A phenylalanine in a loop just beyond a helix, side by side with a methionine, forms a hydrophobic landmark on the target, an SMI1/KNR4 family protein. The binder designed against this surface is a nanobody. All structures and binding effects described here are computed, and none has been measured.

Target sequence: MIGQWQKLFSQLEVIDPGSEICTREEIFLFEDRNGIVLPSGYKEYSQVFGTGLFGYGMHVYAPTSYLIEYSKETLESFRETLVMFPSEDLQRDERLDSLFQSSLIFGDDSGAHVALWDLRTYGDDENYDIYWVDIDLIDEEYLIGRDFFEFISGFCLSKASYDFLPIDKRPPLEQPQRFESFTQPNSLENFTQLNSL

Starting nanobody: QVQLVESGGGLVQAGASLRLSCAASGSFDGIRIVIGGWYRQAPGKQRELVAAIKYSDDEINYADSVKGRFTISRDRAKNMVYLQMNSLKPEDTAVYYCNFKFVDDSFMGKSWGQGTQVTVSS

Computed backbone of the complex, before any changes:
Amino acid sequence: MIGQWQKLFSQLEVIDPGSEICTREEIFLFEDRNGIVLPSGYKEYSQVFGTGLFGYGMHVYAPTSYLIEYSKETLESFRETLVMFPSEDLQRDERLDSLFQSSLIFGDDSGAHVALWDLRTYGDDENYDIYWVDIDLIDEEYLIGRDFFEFISGFCLSKASYDFLPIDKRPPLEQPQRFESFTQPNSLENFTQLNSL
Amino acid sequence: QVQLVESGGGLVQAGASLRLSCAASGSFDGIRIVIGGWYRQAPGKQRELVAAIKYSDDEINYADSVKGRFTISRDRAKNMVYLQMNSLKPEDTAVYYCNFKFVDDSFMGKSWGQGTQVTVSS
């Protein structure tokens, strides 16, 4: 419910609010244009928070054309990496390749991992499986939940334990109770230029 | 922006050695290299991976056709990737391209060099 998001927003130290907040109409247009059903909690989040940084470095992005291009380019690069460095476990490689082909990245920890939805897993809860993936190793897909409010409050803001993850994949035990809003930069053009060679 | 420059190509006889170098230059502010690699393309053929190295753990992969003859290495401080090519054969004749994959605030990008010709005569 949007009310729980508004309550959470009121509990945080908020910096530069209002960047890339979406209307219901903009969210519907995004879904229609891209053929994607977004998780209901994320749609509510996008109307209250938008793009920003939680705690020390957990980025979460609003549903914009930048998000689609960011996700597509990053997942394509992950799939290329699987081809470049095949593992001895071919079933793992096939599982990861299939995941990356059917996923949408929505967040990251500022350069080490990405958070993504497995779009194959839509359920009656109006959510998808959320996986955490190491950008450098691309070693495993780590399931961290399904509920988007639990992702934000628990994973990004340290209100839950993630001891089931390997120690190097866990979020910090303590996070500032802070959200810093921002508008995504022209890095899309920079990324396109880097990839256009 | 990151630019790549290959060097070290040339014309050699079968059995000779060559060392290719790839220098990455430009702005690395907020960018880290995650994979360095060499590809090659012979006339009329598809570009193929020759060798790649992960910067995180130095995991290396070679194409079967070059295993035991070619060695990829890197110099992290100089942002260089090298390909030592020993026991060259005429079938190694190709344009060789270096490729770097980067992370820029979690966005993965890539850059290619312009290529350097390697010609191995019988």
């Amino acid at each position: 419910m949007i009310g729980q998001w508004q309550k959470l927003f009121s509990q945080l130290e908020v910096i530069d609010p209002g960047s890339e907040i979406c209307t219901r109409e903009e969210i519907f247009l995004f879904e229609d244009r891209n053929g994607i059903v977004l998780p209901s909690g994320y749609k509510e989040y996008s109307q209250v928070f938008g793009t920003g940084l939680f705690g020390y470095g957990m980025h979460v992005y609003a549903p914009t054309s930048y998000l689609i291009e960011y996700s597509k380019e990053t997942l394509e690069s992950f799939r290329e990496t699987l081809v470049m460095f095949p593992s001895e476990d071919l079933q793992r490689d096939e599982r990861l390749d299939s995941l990356f082909q059917s996923s949408l990245i929505f967040g990251d920890d500022s350069g080490a991992h990405v958070a993504l939805w497995d779009l194959r897993t839509y359920g009656d809860d109006e959510n998808y499986d959320i996986y955490w993936v190491d950008i450098d190793l691309i070693d495993e897909e780590y399931l961290i939940g399904r509920d988007f409010f639990e992702f934000i409050s628990g994973f990004c803001l340290s209100k839950a334990s993630y001891d089931f993850l390997p120690i190097d994949k866990r979020p910090p035990l303590e996070q500032p109770q802070r959200f810093e809003s921002f508008t995504q930069p022209n890095s899309l053009e920079n990324f396109t230029q880097l990839n256009s060679l | 922006q990151v630019q790549l420059v290959e060097s070290g190509g040339g014309l050699v006889q079968a059995g000779a050695s060559l060392r290719l170098s790839c220098a990455a230059s430009g702005s690395f502010d907020g960018i880290r290299i995650v994979i360095g690699g060499w590809y090659r393309q012979a006339p009329g053929k598809q570009r193929e991976l020759v060798a790649a190295i992960k910067y995180s753990d130095d995991e290396i992969n070679y194409a079967d056709s070059v295993k035991g003859r070619f060695t990829i290495s890197r110099d992290r401080a100089k942002n260089m990737v090298y390909l030592q090519m020993n026991s060259l054969k005429p079938e190694d004749t190709a344009v060789y391209y270096c490729n770097f994959k980067f992370v820029d605030d979690s966005f993965m990008g890539k850059s290619w060099g312009q290529g350097t010709q390697v010609t191995v005569s019988s």

Residues are numbered sequentially along each chain, not by an antibody scheme. At the outset, binder I35, A52, K54 and E59 surround that phenylalanine, target F85, while CDR3 reaches across the helical residues Y70, S77 and E80 of the target and out to its F191. Each round is compared with the parent, the best design up to that point.

## Round 1: position 108

Replacing M with T at position 108 of the binder's CDR3 is predicted to be harmless, with no gain, so the parent stays. Methionine lies against target S77, F78 and I135, whereas the shorter threonine reaches only S77. New contacts elsewhere, including a hydrogen bond from binder K101 to target T81, may compensate.

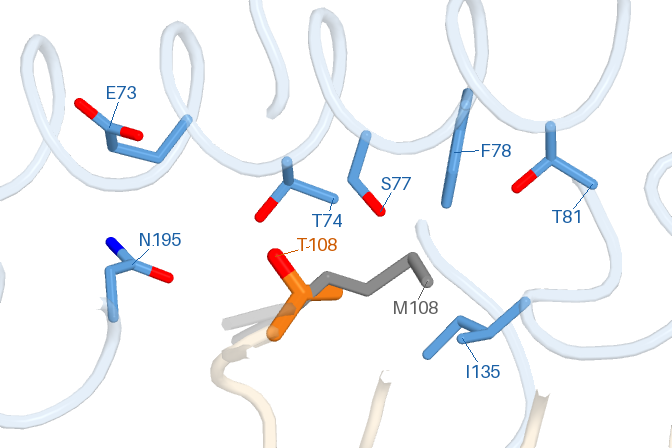
M to T at position 108 near target S77, F78 and I135, with the old side chain gray, the new one orange and target residues blue. Only one of the repeated predictions is pictured each time, with dashes for its possible hydrogen bonds; the text counts only contacts that most of the models share.

## Round 2: positions 61 and 105

With N to D at position 61 in CDR2 and D to N at position 105 in CDR3, the design ranks lower. Binder N61 hydrogen-bonds to the backbone of target M84; aspartate, which lacks the amide donor, instead rests on target F85. Position 105 stays peripheral. The lost bond is a plausible cause, although neither replacement is tested alone.

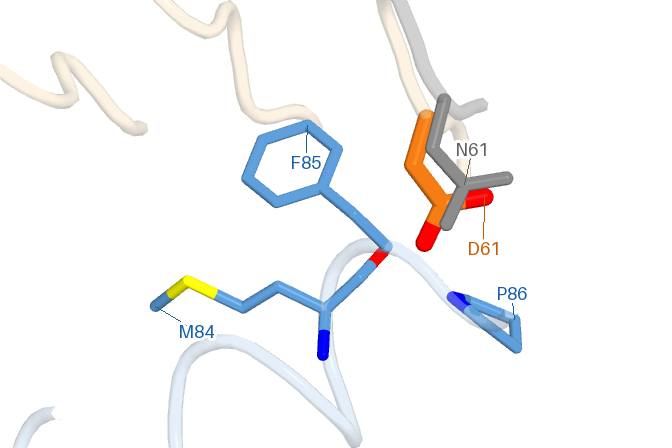
N to D at position 61, beside target M84, F85 and P86.

## Round 3: position 54

K to R at position 54 in CDR2 is predicted to be helpful and is carried forward. Arginine keeps lysine's contact with target F85 and its hydrogen bond to the backbone of target L137. It also packs against L137, as binder D57 now does, suggesting that the broad guanidinium group covers this surface better.

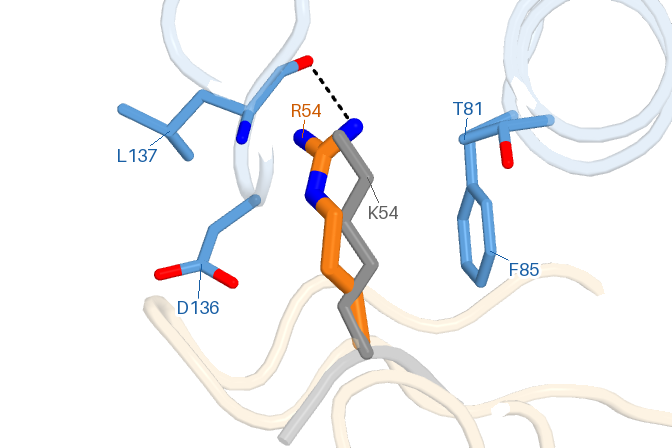
K to R at position 54, with target F85 and L137.

## Round 4: position 108

Predicted affinity decreases with M to S at position 108. Serine meets target T74 in place of S77, F78 and I135. The nanobody also shifts, and its S106 loses hydrogen bonds to target D108 and G111, so the cost may extend beyond the missing side chain.

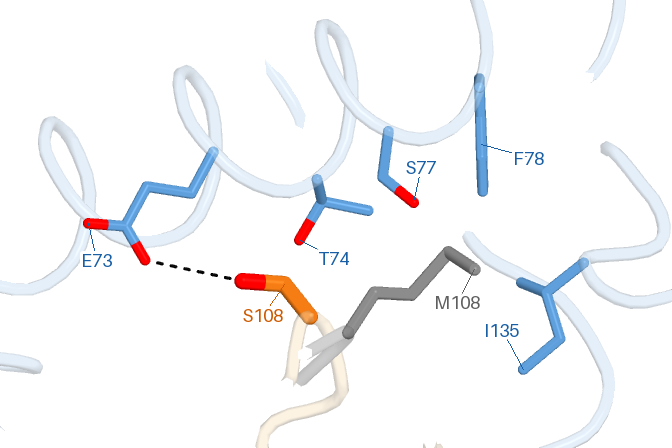
M to S at position 108, among target T74, S77, F78 and I135.

## Round 5: positions 32, 106 and 110

Combining R to Y at position 32, S to I at position 106 and K to H at position 110 ranks far lower. In the parent, R32 of CDR1 and K110 of CDR3 form salt bridges with target D136 and E80 respectively, and binder S106 hydrogen-bonds to target D108. Losing partners for these acids is probably costly, but the variant cannot be placed reliably, so its contacts are unknown.

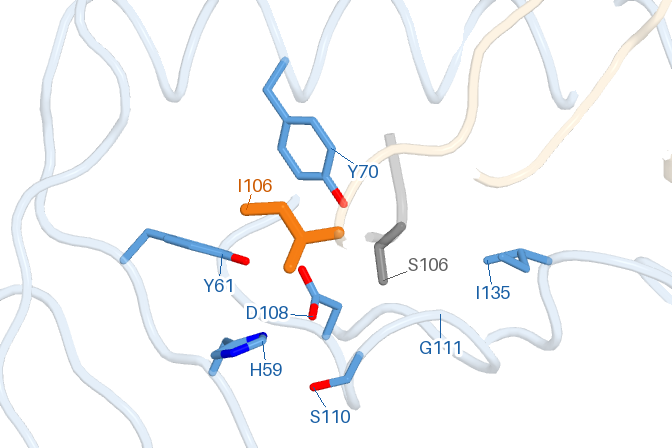
S to I at position 106, near target D108, S110 and G111.

## Round 6: positions 32, 61 and 110

R to V at position 32, N to D at position 61 and K to F at position 110 are together predicted to be very harmful. The positive charges facing target D136 and E80 disappear, along with the amide that bonds to target M84. Again no dependable binding geometry emerges, and the blame cannot be divided.

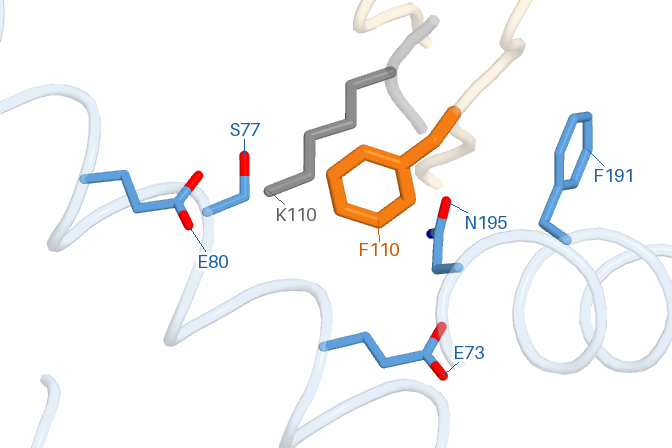
K to F at position 110, near target E80 and N195.

## Round 7: positions 107 and 110

Pairing F to I at position 107 with K to F at position 110 decreases predicted affinity. Isoleucine keeps contact with target F191 but loses E73. The new phenylalanine trades the salt bridge to target E80 for packing and a backbone hydrogen bond with target N195, possibly a poor exchange.

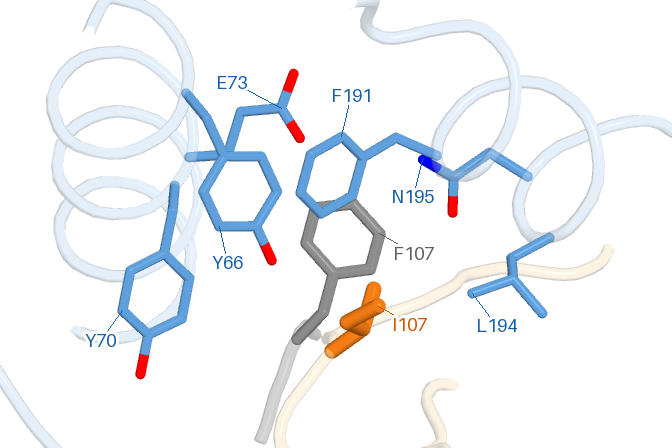
F to I at position 107, with target Y70, E73 and F191.

## Round 8: position 52

A to L at position 52 in CDR2 ranks lower than the parent. Alanine touches target F85, and leucine reaches both M84 and F85. The added contact does not explain the decline, though a larger side chain may crowd this spot.

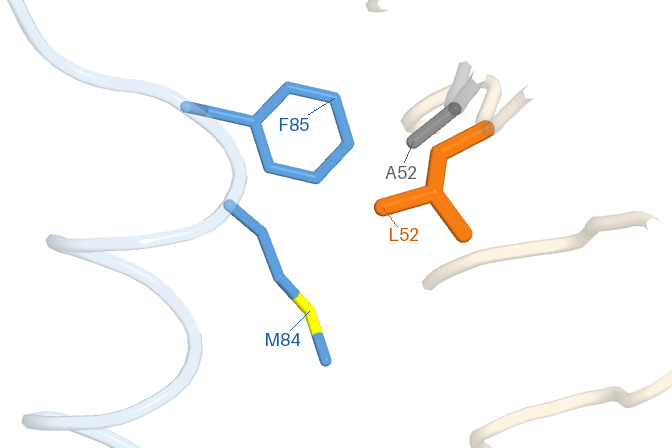
A to L at position 52, beside target M84 and F85.

## Round 9: positions 56 and 101

With S to I at position 56 in CDR2 and K to L at position 101 in CDR3, predicted affinity increases greatly, and both enter the parent. Isoleucine lies against target D136, as serine does. Leucine gives up lysine's bonds to target S77 and E80 and settles against M84, while binder Y39 now hydrogen-bonds to target E80. A nonpolar neighbour probably suits the methionine, although either replacement could contribute.

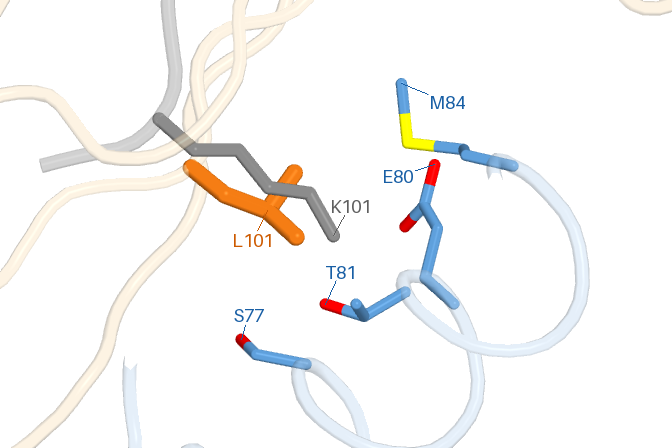
K to L at position 101, among target S77, E80, T81 and M84.

## Round 10: position 52

A to S at position 52 is predicted to be harmful. Serine retains alanine's packing against target M84 and F85 and adds a hydrogen bond to the M84 backbone, so the contacts offer no explanation. Burying a hydroxyl in this nonpolar patch may cost more than the bond returns.

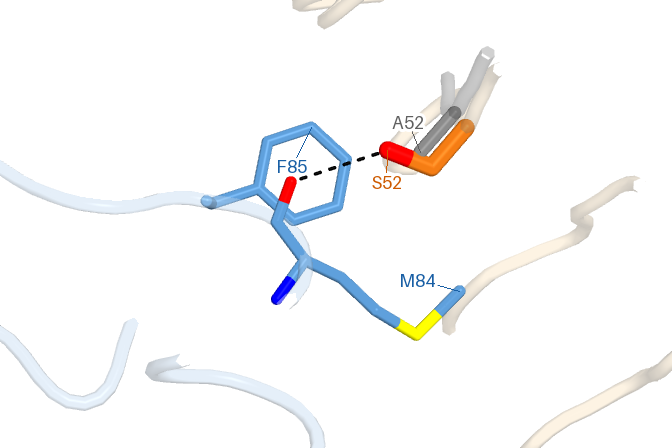
A to S at position 52, next to target M84 and F85.

## Round 11: position 108

On the current parent, M to S at position 108 ranks far lower. Methionine packs against target T74, S77 and F78, with a backbone hydrogen bond to T74, whereas serine only grazes the surface. Binder Y39 also loses target E80, and binder A52 and L101 lose target M84, suggesting a wider loosening.

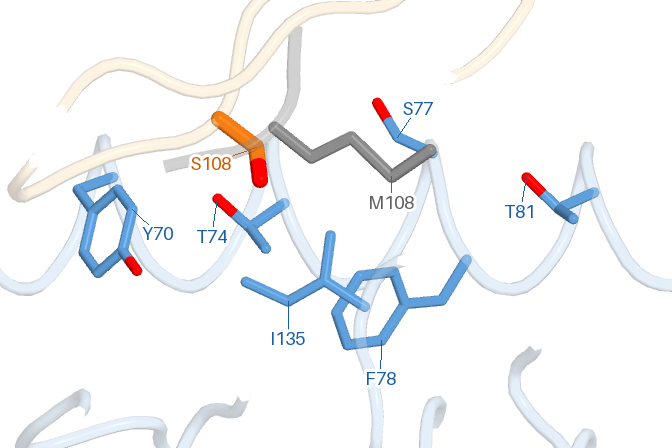
M to S at position 108, near target Y70, T74, S77 and F78.

## Round 12: positions 35, 104 and 107

I to A at position 35, D to Y at position 104 and F to V at position 107 jointly rank higher, giving a new parent. In CDR1, alanine keeps target M84 and F85 but releases T81, which binder L101 picks up. In CDR3, tyrosine lies against target N190 and F191, where aspartate has no lasting partner. Valine keeps target Y70 and exchanges Y61 for E73, L188 and F191. Better coverage of the F191 loop may underlie the shared gain.

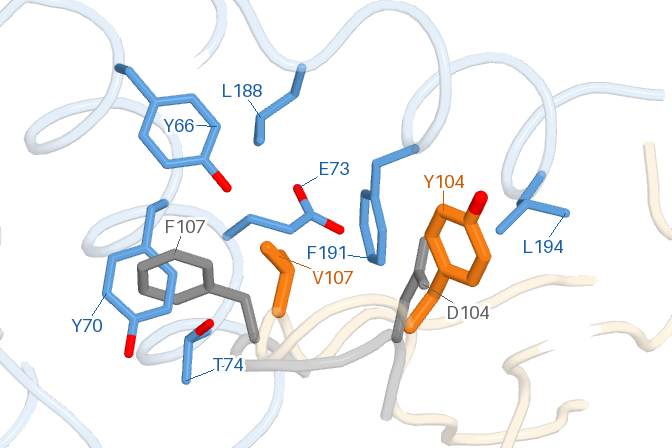
F to V at position 107 and D to Y at position 104, with target Y70, E73, L188 and F191.

## Round 13: positions 61, 104 and 107

N to I at position 61, Y to H at position 104 and V to I at position 107 sharply decrease predicted affinity. Binder I61 touches target F85 but cannot supply the side-chain hydrogen bond to M84. Histidine loses target N190, and binder I107 swaps target E73 and L188 for Y66. Any of these losses could matter.

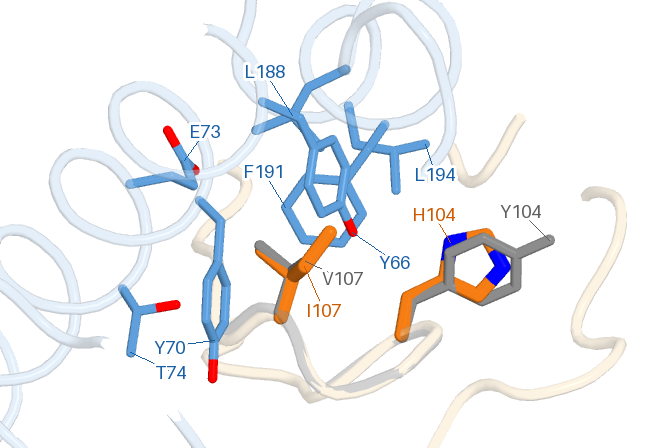
V to I at position 107 and Y to H at position 104, with target Y66, Y70 and F191.

## Round 14: positions 61, 107 and 109

The design with N to M at position 61, V to L at position 107 and G to R at position 109 ranks lower. Leucine preserves valine's contacts, and arginine adds a salt bridge to target E73 and a hydrogen bond to T192. Methionine, however, forfeits the bond to target M84 and the packing against P86, while binder K110 loses its salt bridge to target E76. These losses may outweigh the additions.

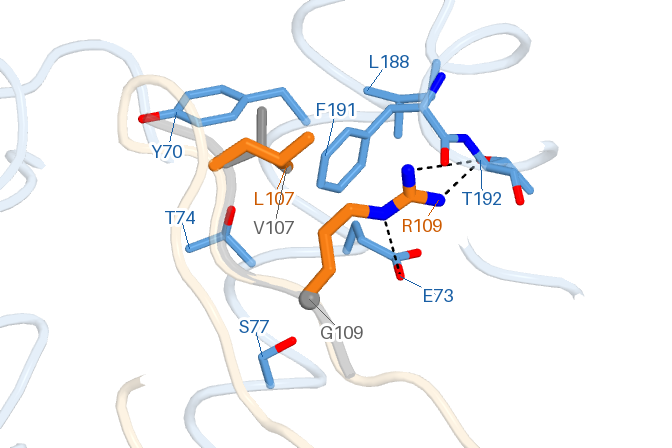
V to L at position 107 and G to R at position 109, near target E73, F191 and T192.

## Round 15: position 108

In this parent, M to S at position 108 leaves predicted affinity about the same, and methionine is retained. Serine loses target S77, F78 and I135 but keeps the packing and backbone hydrogen bond with T74. Unlike in round 11, the contacts around target M84 survive, so the need for methionine seems to depend on how well the surrounding interface holds.

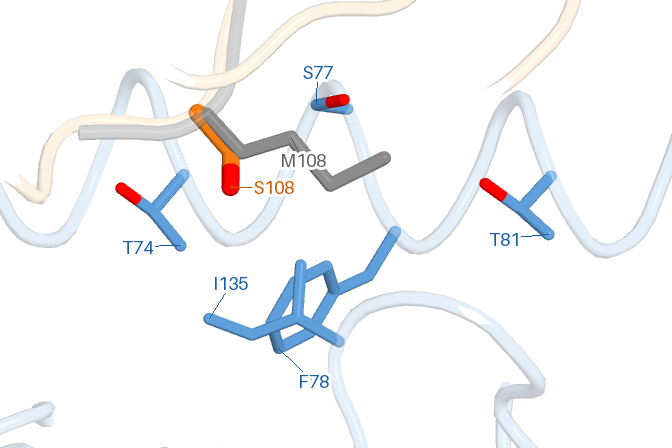
M to S at position 108, beside target T74, S77, F78 and I135.

## Round 16: positions 34, 101 and 108

V to I at position 34, L to E at position 101 and M to T at position 108 are predicted to be strongly harmful in combination. Position 34 in CDR1 remains marginal. Glutamate hydrogen-bonds to target S77 and T81 but abandons M84, threonine bonds only to S77, and binder Y39 loses target E80. Because threonine is tolerated in round 1, albeit in another parent, suspicion falls on placing a negative charge near E80.

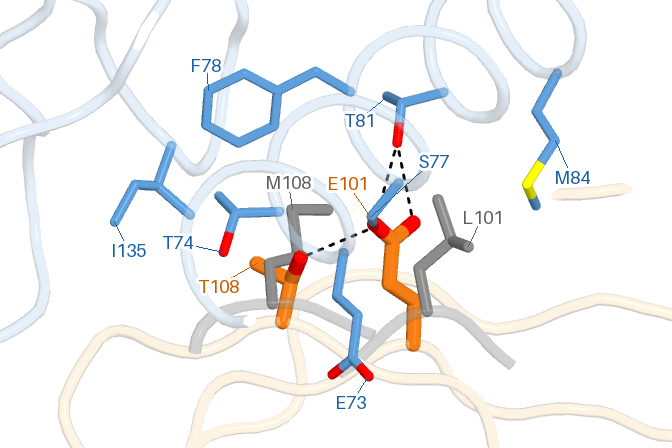
M to T at position 108 and L to E at position 101, with target S77, T81 and M84.

## Round 17: positions 34, 54 and 104

After V to R at position 34, R to M at position 54 and Y to M at position 104, the design ranks far lower. Arginine gains a salt bridge to target D136 and hydrogen bonds nearby, and both methionines keep their predecessors' partners. These local contacts do not explain the drop, although binder F102 loses target F191 and binder V107 loses target E73 and L188.

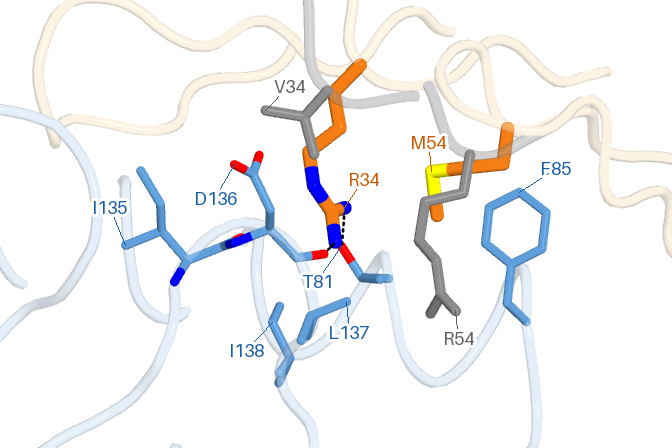
V to R at position 34 and R to M at position 54, near target T81, F85 and D136.

## Round 18: position 109

G to Y at position 109 in CDR3 increases predicted affinity and is kept. Glycine hardly reaches the target, whereas tyrosine lies against its E73, L188 and F191 and hydrogen-bonds to the E189 backbone. Binder V2 and I31 also meet target F191 as binder V107 leaves it. The ring appears to fill space between the target's helix and loop.

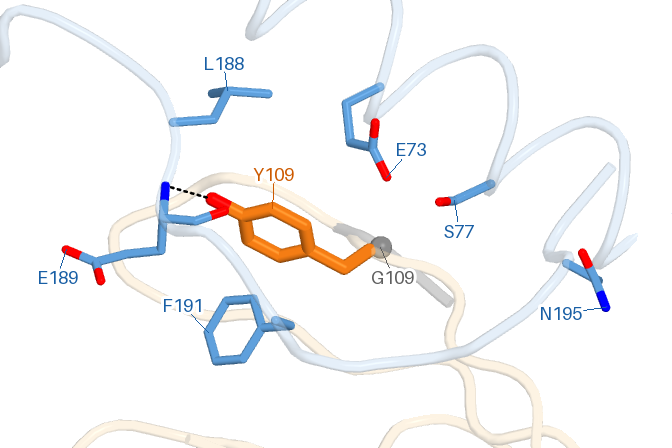
G to Y at position 109, among target E73, L188, E189 and F191.

## The resulting interface

The best design comes from round 18 and ranks far higher than the start. Its replacements are A35, R54, I56, L101, Y104, V107 and Y109.

Final nanobody: QVQLVESGGGLVQAGASLRLSCAASGSFDGIRIVAGGWYRQAPGKQRELVAAIRYIDDEINYADSVKGRFTISRDRAKNMVYLQMNSLKPEDTAVYYCNFLFVYDSVMYKSWGQGTQVTVSS

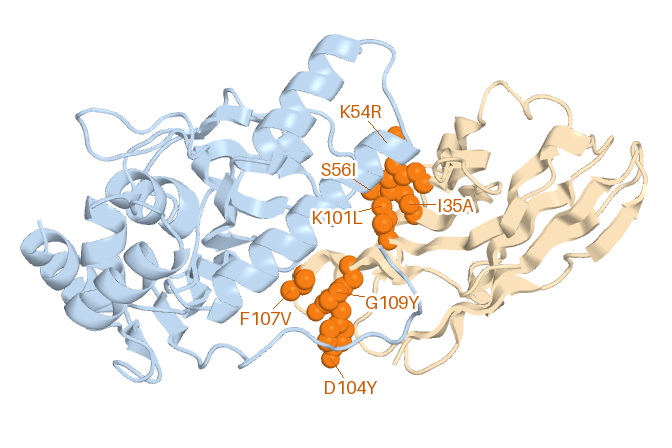
The whole final complex, with the target pale blue, the binder pale orange and side chains that differ from the start as orange spheres.

The predictions favor a binder that covers two hydrophobic patches. Around target M84 and F85, they prefer alanine at binder position 52 to leucine or serine, and arginine at 54 to lysine. Leucine at 101 suits this patch, although it enters only alongside another replacement, and the contributions of A35 and I56 are likewise unseparated. Asparagine at 61 supplies a hydrogen bond to the target backbone, and every combination replacing it ranks lower.

Around target L188 and F191, the clearest preference is tyrosine at binder position 109, with tyrosine at 104 and valine at 107 supported as part of a group. Between the patches, methionine at 108 is the dependable choice, since smaller polar residues are tolerated only in some parents.

The predictions also favor keeping binder R32, S106, Y39 and K110 as partners for target D136, D108, E80 and E76, respectively. They argue against removing several of these together, placing an acid at binder position 101, or assuming that an extra hydrogen bond or salt bridge is in itself an improvement.